The target is a Sel1 repeat-containing protein from Rhodanobacteraceae, or possibly one domain of it. Its binding site is mostly helical, with hydrophobic and aromatic side chains alongside several charged ones.

Target sequence: MKGRDQRYKTALKLMQRGGDVAKAHALLAAAADDGDAFSIYALGTWRLHGFFLKKNLREAARLLRLAADADVAYACFDLAICYEQGEGVKKNLSHAAKYYLRAFLLGDEESAASVERIFCWYGSELNLRAISKEFVRATRLS

Starting nanobody (VHH) sequence: QVQLVESGGGLVQPGRSLRLSCAASGYGLKGLPMAWYRQAPGKQRELVASIFRDGFMQYADSVKGRFTISRDNGKNTVYLQMNSLKPEDTAVYYCNVGGSSYWGQGTQVTVSS

Predicted complex (target, then binder):
């Protein structure tokens, strides 16, 4: 957990030991308010699935977008699913493909299968120019 | 479409351990929370533990400190390490993805002298 906010680390340890989920939420919310991207991602998934918090797909997609903009690979992957299925955002297969690719390039190696699948299944519907620009952008940052 | 294959159940004496595995297949699963449920005869299915991809998790009060949920990066597999088993843990154990309606056959755990 190198580079993560101490409140995020504390919340994770508390939950792993069977501790109070409300206290973990308070720590995550405080870290997220200060811009901690991993806390924002965790809260995004809680809203997406209704874990402790009331399910809210639009808020989930908003939080996942913020975490994805901060290069949280898992947030890119989950946001790609949201675009592929139209959950909390308007369905957009090109955005889905772009975010699956970004997740893979950020180190989520499991996203490779999703990239392959979406190209194989929906290739004629994809905006390949936009996707290629994202790939070039991501490789310049490495 | 999602397939779930539970394994690792068996007959054990009280105080012993078992490790359950669930292999999930289908696309888009890695972002979803994974969970273990159990159902004893004549009872409603109850949540045992759940885990997100980032490691946040919860446990039923009756299993805290004895059971550990974990998941494998890259294999779509969730595990349940069950220590200090009690007769009350006897049930069919099911895994679940995302709180969905998809359920496998389950794996029987029987804790008996």
């Amino acid at each position: 957990m190198k580079g993560r906010d101490q409140r995020y680390k504390t919340a994770l340890k508390l939950m792993q030991r069977g501790g109070d989920v409300a206290k973990a939420h308070a720590l995550l919310a405080a870290a997220a308010d200060d811009g901690d991207a991993f806390s924002i991602y965790a809260l995004g998934t809680w809203r997406l699935h209704g874990f402790f918090l009331k399910k809210n797909l639009r808020e989930a997609a908003r939080l996942l977008r913020l975490a994805a903009d901060a290069d949280v690979a898992y947030a890119c992957f989950d946001l790609a699913i949201c675009y592929e299925q139209g959950e909390g955002v308007k369905k957009n297969l090109s955005h889905a493909a772009k975010y699956y690719l970004r997740a893979f390039l950020l180190g989520d190696e499991e996203s490779a299968a999703s990239v392959e699948r979406i190209f194989c299944w929906y290739g004629s519907e994809l905006n390949l120019r936009a996707i290629s620009k994202e790939f070039v952008r991501a490789t310049r940052l490495s | 479409q999602v397939q779930l294959v539970e394994s690792g159940g068996g007959l054990v004496q009280p105080g012993r351990s078992l490790r359950l595995s669930c292999a999930a297949s289908g696309y888009g699963l890695k972002g979803l929370p994974m969970a273990w449920y159990r159902q004893a005869p004549g009872k409603q299915r109850e949540l045992v533990a759940s885990i997100f991809r980032d490691g946040f998790m919860q446990y039923a009060d009756s299993v805290k400190g004895r059971f550990t949920i974990s998941r494998d990066n890259g294999k779509n597999t969730v595990y349940l390490q069950m220590n200090s088993l009690k007769p009350e843990d006897t049930a069919v154990y099911y895994c679940n993805v995302g709180g969905s309606s998809y359920w496998g056959q389950g794996t029987q755990v029987t804790v008996s002298s």

Numbering runs sequentially along each chain rather than following an antibody scheme. All structures and changes in binding described here are predicted, not measured.

At the start, the binder's CDR2 loop makes most of the contacts. Its Phe56 sits in a pocket of target Tyr8, Ala11, Leu12, Met15, Leu28, Ala42 and Trp46, and its Arg53 forms a salt bridge with target Asp108. CDR1 reaches target His49, Glu110 and Arg117. Each mutant is made from, and compared with, the best design so far, called the template.

What happens when binder glycine 28 changes to serine and glycine 31 to aspartate?

Prediction: A large loss of binding. In the template, these CDR1 glycines only graze the target, Gly28 at Ile81 and Gly31 at His49, Phe77 and Asp78. The mutant cannot be placed reliably. Repulsion from target Asp78 or lost backbone freedom could be responsible, but the two replacements are not separated.

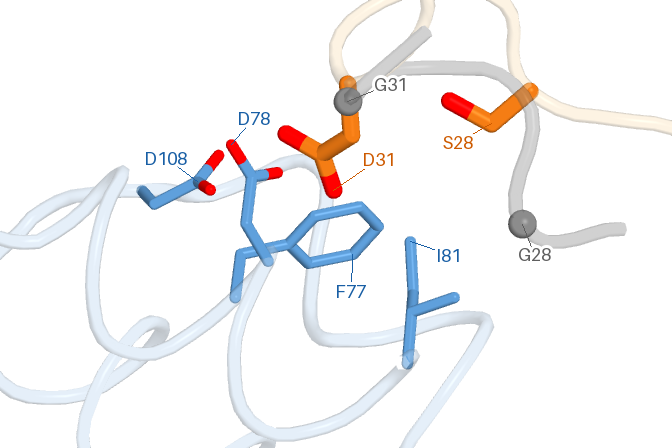
Glycine 28 to serine and glycine 31 to aspartate, overlaid on the template pose, with old side chains gray, new ones orange and target Phe77, Asp78, Ile81 and Asp108 blue. Throughout, dashed lines are the polar contacts of just the one model drawn; the description keeps to bonds found in a majority of the models.

How does the binder fare with arginine 53 to methionine and phenylalanine 56 to isoleucine, both in CDR2?

Prediction: The pair is expected to hurt badly. Methionine cannot keep the salt bridge to target Asp108, and isoleucine offers the pocket a smaller, branched shape in place of a flat ring. No dependable pose emerges, and either replacement could be the cause.

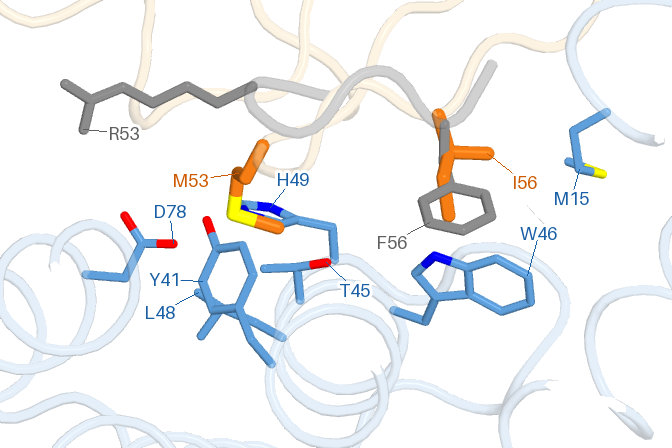
Arginine 53 to methionine and phenylalanine 56 to isoleucine, overlaid near target Met15, Tyr41, Trp46 and Asp78.

What does phenylalanine 56 to tyrosine do?

Prediction: It is predicted to impair binding severely. The binder's ring ordinarily lies among target side chains such as Leu12, Met15 and Leu28. Tyrosine adds only a hydroxyl, yet the mutant has no trustworthy pose. A plausible reason is the cost of burying a polar ring tip without a hydrogen-bond partner.

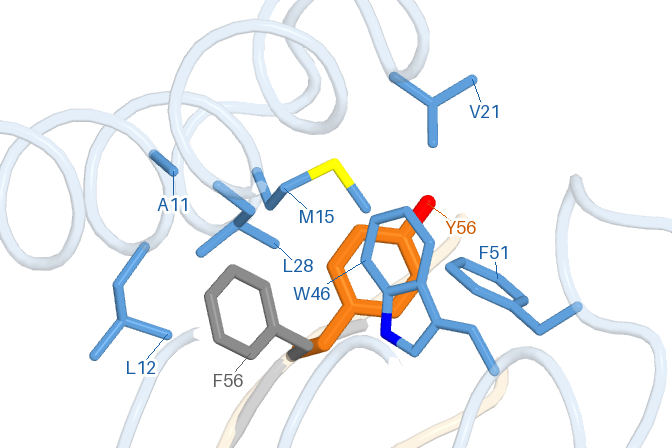
Phenylalanine 56 to tyrosine, overlaid among target Ala11, Leu12, Met15, Leu28 and Trp46.

What follows from arginine 53 to isoleucine with glutamine 58 to lysine?

Prediction: A large predicted loss. In the template's CDR2, Arg53 meets target Tyr74 and Asp108, while Gln58 rests on target Phe51. The mutant's position is uncertain, but removing a positive charge beside an acid and adding one beside a hydrophobic ring could both be costly.

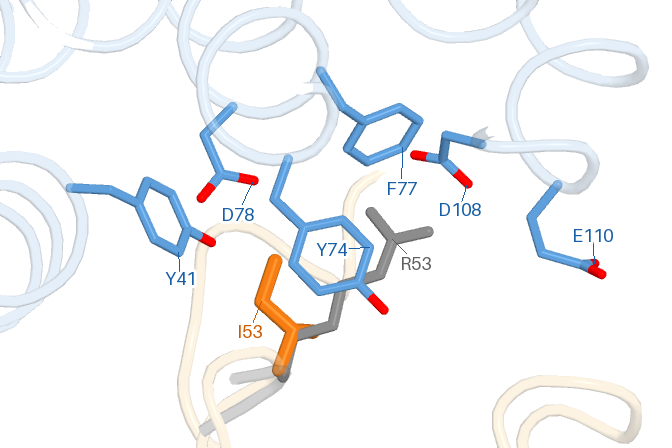
Arginine 53 to isoleucine, overlaid near target Tyr74, Asp78, Asp108 and Glu110.

How do proline 33 to threonine in CDR1 and aspartate 54 to valine in CDR2 affect binding?

Prediction: Together they are predicted to be very damaging. Binder Pro33 normally lies against target His49, and binder Asp54 against target Tyr41. Two beta-branched residues might reshape these loops, though without a credible pose the cause stays open.

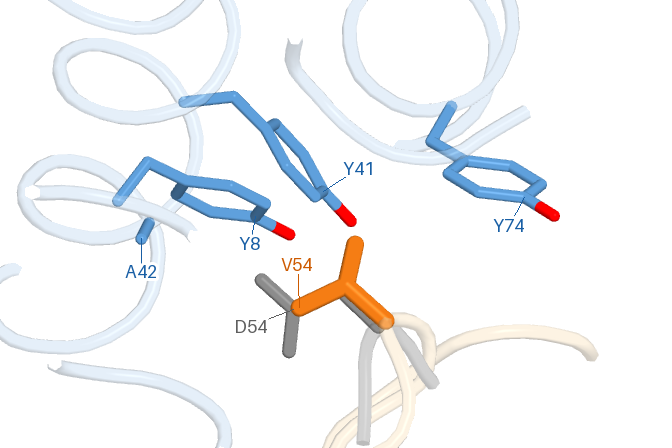
Aspartate 54 to valine, with target Tyr8, Tyr41, Ala42 and Tyr74.

What about arginine 53 to methionine alone?

Prediction: This is expected to hurt greatly. Arginine lies along target Tyr74 and pairs with target Asp108, whereas the methionine mutant finds no convincing placement. Since methionine is also long and flexible, the result suggests that the charged tip is what matters.

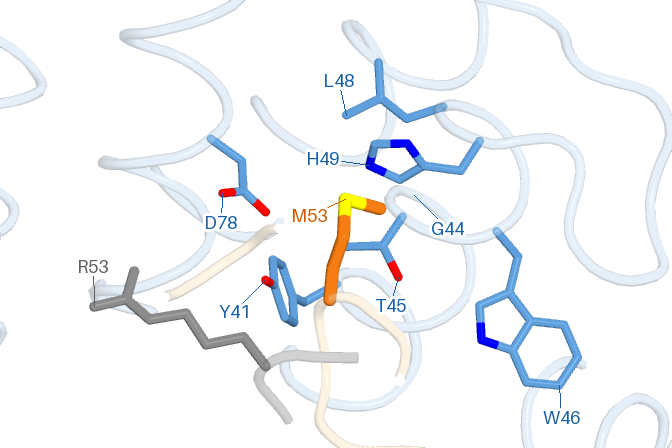
Arginine 53 to methionine, overlaid near target Tyr41, Thr45, His49 and Asp78.

What is the effect of proline 33 to glutamine with tyrosine 59 to glutamate?

Prediction: Binding is predicted to fall sharply. Binder Pro33 contacts target His49, while Tyr59 in CDR2 has no consistent partner in this template. The mutant's contacts cannot be read with confidence. Proline's rigidity may matter, but both mutants that lose it carry a second replacement.

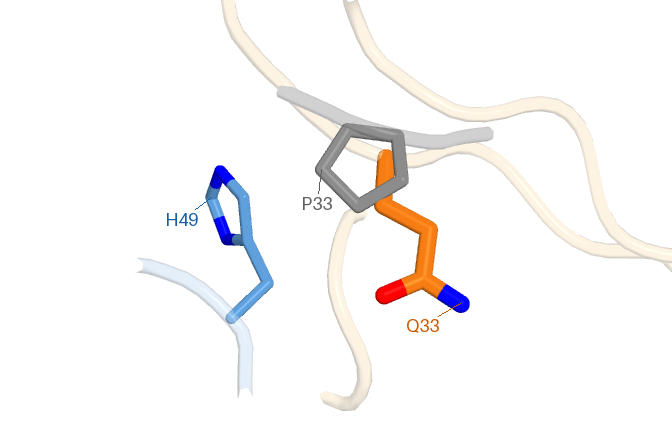
Proline 33 to glutamine, overlaid beside target His49.

What happens with phenylalanine 56 to tryptophan and methionine 57 to alanine?

Prediction: A large predicted gain, and this mutant becomes the template. Binder Trp56 keeps the pocket contacts and adds a hydrogen bond to target Tyr8. Where Met57 pressed on target Gln16, Ala57 only brushes target Met15, Gln16 and Phe51. Binder Tyr59 now hydrogen-bonds to the backbone of Gln16 and rests on target Gly18, and binder Asp54 reaches target Tyr74. Either the larger ring or its smaller neighbour could explain the gain.

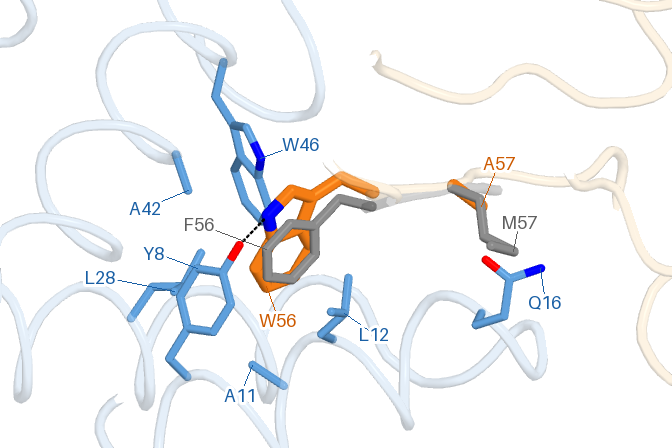
Phenylalanine 56 to tryptophan and methionine 57 to alanine, with target Tyr8, Leu12, Gln16 and Trp46.

How does this template respond to glycine 31 to phenylalanine and aspartate 54 to tyrosine?

Prediction: The pair is predicted to impair binding heavily. Unlike the glycine, binder Phe31 sits firmly against target Leu48, His49, Asp78 and Ile81, with a backbone hydrogen bond to His49. Binder Tyr54 retains target Tyr41 and Tyr74, and Arg53 gains a salt bridge to target Asp78, but Trp56 loses its hydrogen bond to target Tyr8. These mostly richer contacts do not explain so large a loss.

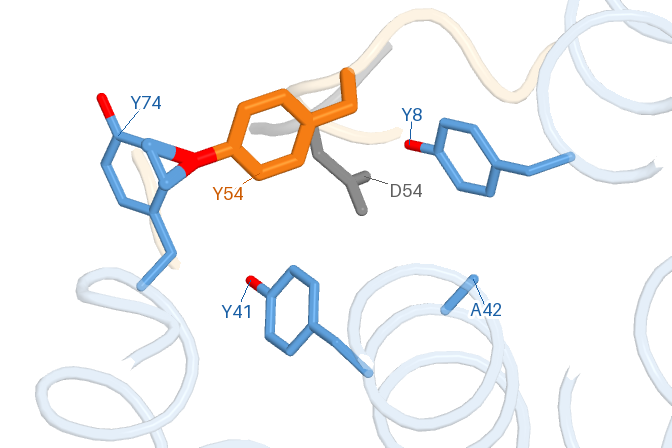
Aspartate 54 to tyrosine, with target Tyr8, Tyr41, Ala42 and Tyr74.

What does leucine 32 to isoleucine do in CDR1?

Prediction: It is expected to hurt. Neither side chain holds a lasting contact with the target, so the interface offers no direct explanation. Branching nearer the backbone may alter how the loop sits.

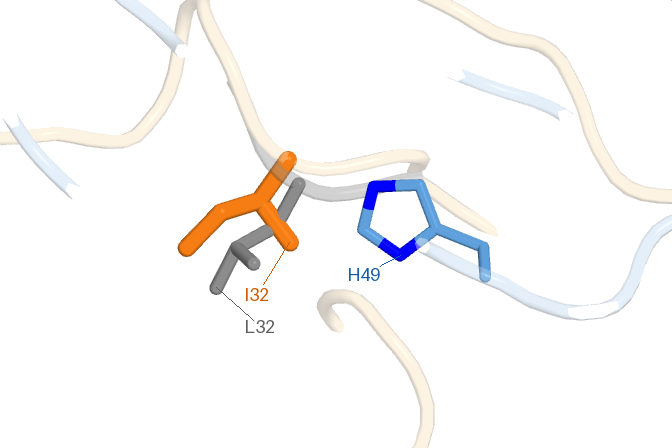
Leucine 32 to isoleucine, with target His49.

And glycine 55 to arginine in CDR2?

Prediction: A large predicted loss. Binder Gly55 lightly touches target Leu12 and Gln16, and the arginine mutant has no reliable pose. Next to the pocket-filling residue, the loop may need glycine's small size or the unusual backbone angles it allows.

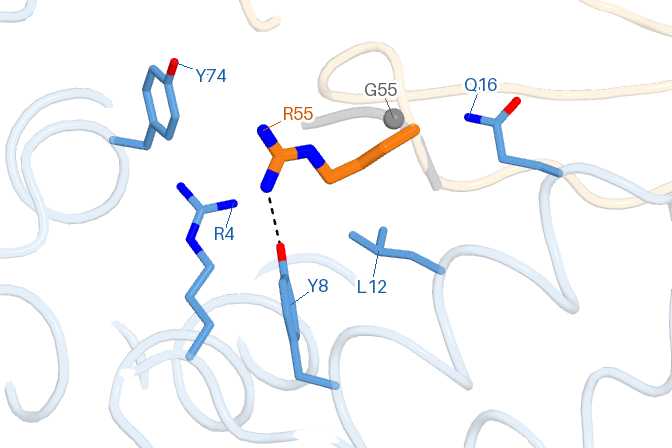
Glycine 55 to arginine, with target Arg4, Tyr8, Leu12, Gln16 and Tyr74.

What comes of changing tryptophan 56 to phenylalanine while keeping Ala57?

Prediction: This is predicted to improve binding, and it becomes the template. Phenylalanine touches the same pocket residues and perhaps fits them more comfortably. The hydrogen bond to target Tyr8 disappears, as do contacts from binder Tyr27 to target Trp121 and binder Asp54 to target Tyr74. The design now differs from the start only by methionine 57 to alanine, which therefore earns credit for the earlier gain, possibly by letting binder Tyr59 approach the target.

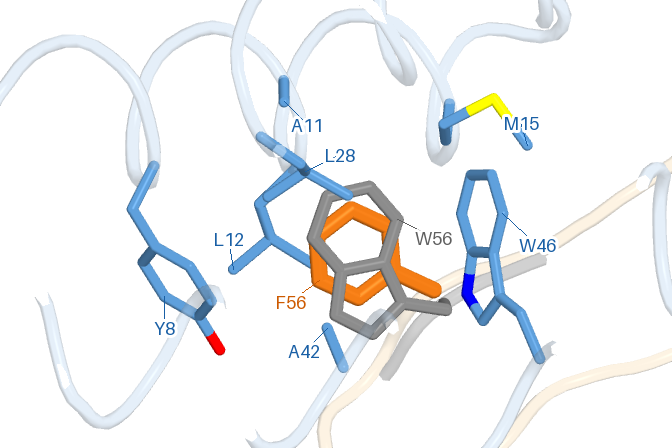
Tryptophan 56 to phenylalanine, among target Tyr8, Leu12, Met15, Leu28 and Trp46.

How do leucine 32 to threonine and aspartate 54 to tryptophan fare?

Prediction: They are predicted to be damaging. Binder Thr32 settles on target His49, which leucine only skimmed. Binder Trp54 keeps target Tyr41, adds Tyr8, Leu12, Ala42 and Tyr74, and hydrogen-bonds to Thr45. Meanwhile binder Phe56 trades target Tyr8 and Ala11 for Ala24 and Phe51, and binder Phe52 loses His49. The tryptophan may compete with Phe56 for the pocket, although its effect is not isolated.

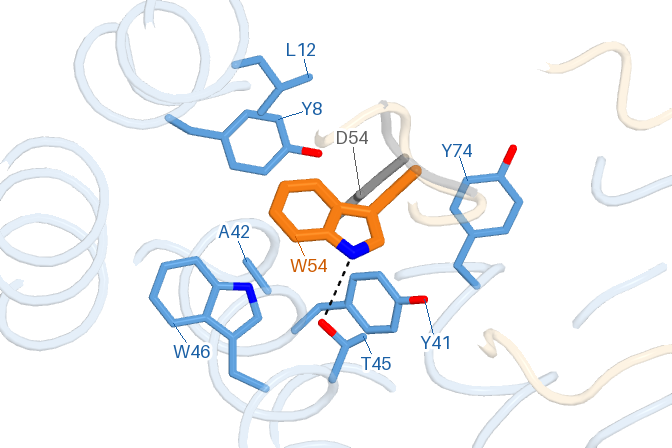
Aspartate 54 to tryptophan, with target Tyr8, Leu12, Tyr41, Thr45 and Tyr74.

What does serine 100 to aspartate do in CDR3?

Prediction: It is predicted to be tolerated, with binding essentially unchanged, and the template keeps its serine. Neither residue makes a persistent target contact, which probably explains why the added charge matters little.

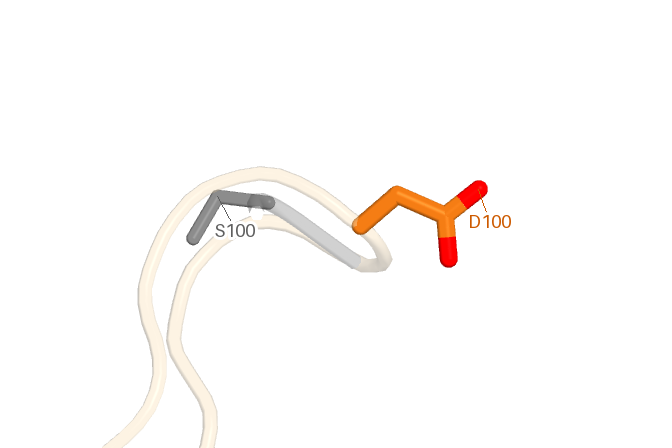
Serine 100 to aspartate, with no target residue near enough to draw.

What results from arginine 53 to tryptophan with glycine 55 to leucine?

Prediction: A large predicted loss, with the binder in a different pose. Binder Trp53 meets target Met1, Tyr41 and Tyr74 but has no salt bridge to Asp108. Binder Leu55 leans on target Leu12, whereas the template's Gly55 makes a backbone hydrogen bond to target Gln16. The new nonpolar contacts seem a poor substitute for those polar ones.

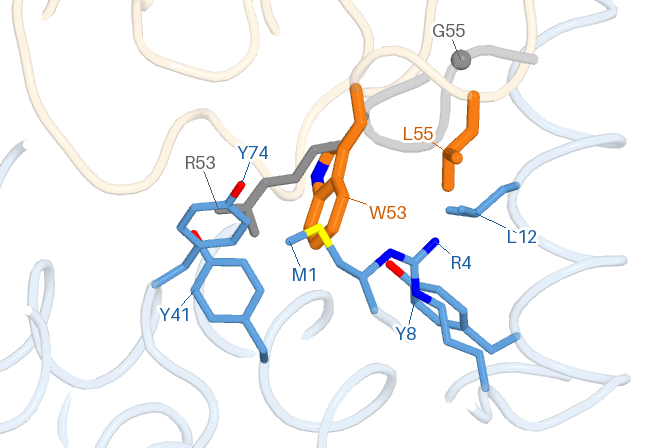
Arginine 53 to tryptophan and glycine 55 to leucine, with the template overlaid on the mutant's pose near target Met1, Leu12, Tyr41 and Tyr74.

What happens when phenylalanine 52 to leucine in CDR2 accompanies serine 100 to aspartate?

Prediction: The pair is expected to help, and both replacements are kept. Binder Phe52 touched target Thr45, Trp46, His49 and Phe51. Leucine retains only Phe51, and Asp100 still has no regular partner. Elsewhere, binder Arg53 gains a salt bridge to target Glu110 as binder Lys30 loses its own. Binder Tyr27 reaches target Trp121 and binder Phe56 reaches target Phe51, while binder Asn73 loses a hydrogen bond to target Tyr74. Because Asp100 alone changes little, leucine is the likely cause, perhaps by giving CDR2 room to settle.

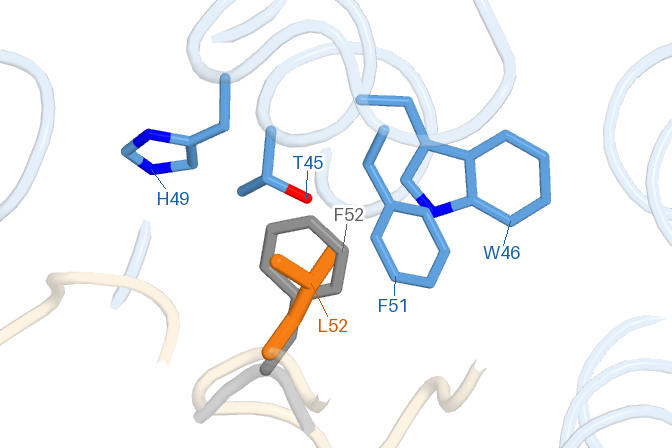
Phenylalanine 52 to leucine, with target Thr45, Trp46, His49 and Phe51.

The best design overall carries phenylalanine 52 to leucine, methionine 57 to alanine and serine 100 to aspartate. It is predicted to bind far better than the start, and its interface is modelled with confidence.

Final sequence: QVQLVESGGGLVQPGRSLRLSCAASGYGLKGLPMAWYRQAPGKQRELVASILRDGFAQYADSVKGRFTISRDNGKNTVYLQMNSLKPEDTAVYYCNVGGDSYWGQGTQVTVSS

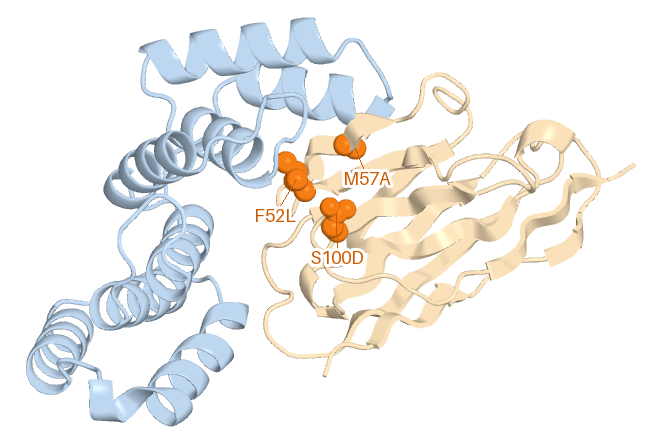
The whole final complex, with the target pale blue, the binder pale orange and the side chains that differ from the start as orange spheres.

Against this target, the predictions favor an interface carried by CDR2, with phenylalanine at binder position 56 in the hydrophobic pocket and arginine at 53 against target Tyr74, Asp108 and Glu110. Tryptophan at 56 is second best. Nearby, they favor modest side chains: leucine at 52 beside target Phe51, glycine at 55, and alanine at 57, with binder Tyr59 reaching the backbone of target Gln16. In CDR1, Tyr27, Lys30 and Pro33 add contacts with target Trp121, Glu110 and His49, respectively.

The predictions argue against tyrosine at binder position 56, an uncharged residue at 53, a long side chain at 55 and isoleucine at 32. They also lean toward keeping Gly31, Pro33 and Asp54, although that evidence comes only from paired replacements. Bulk added around the pocket is best avoided, since it can create contacts while lowering predicted binding.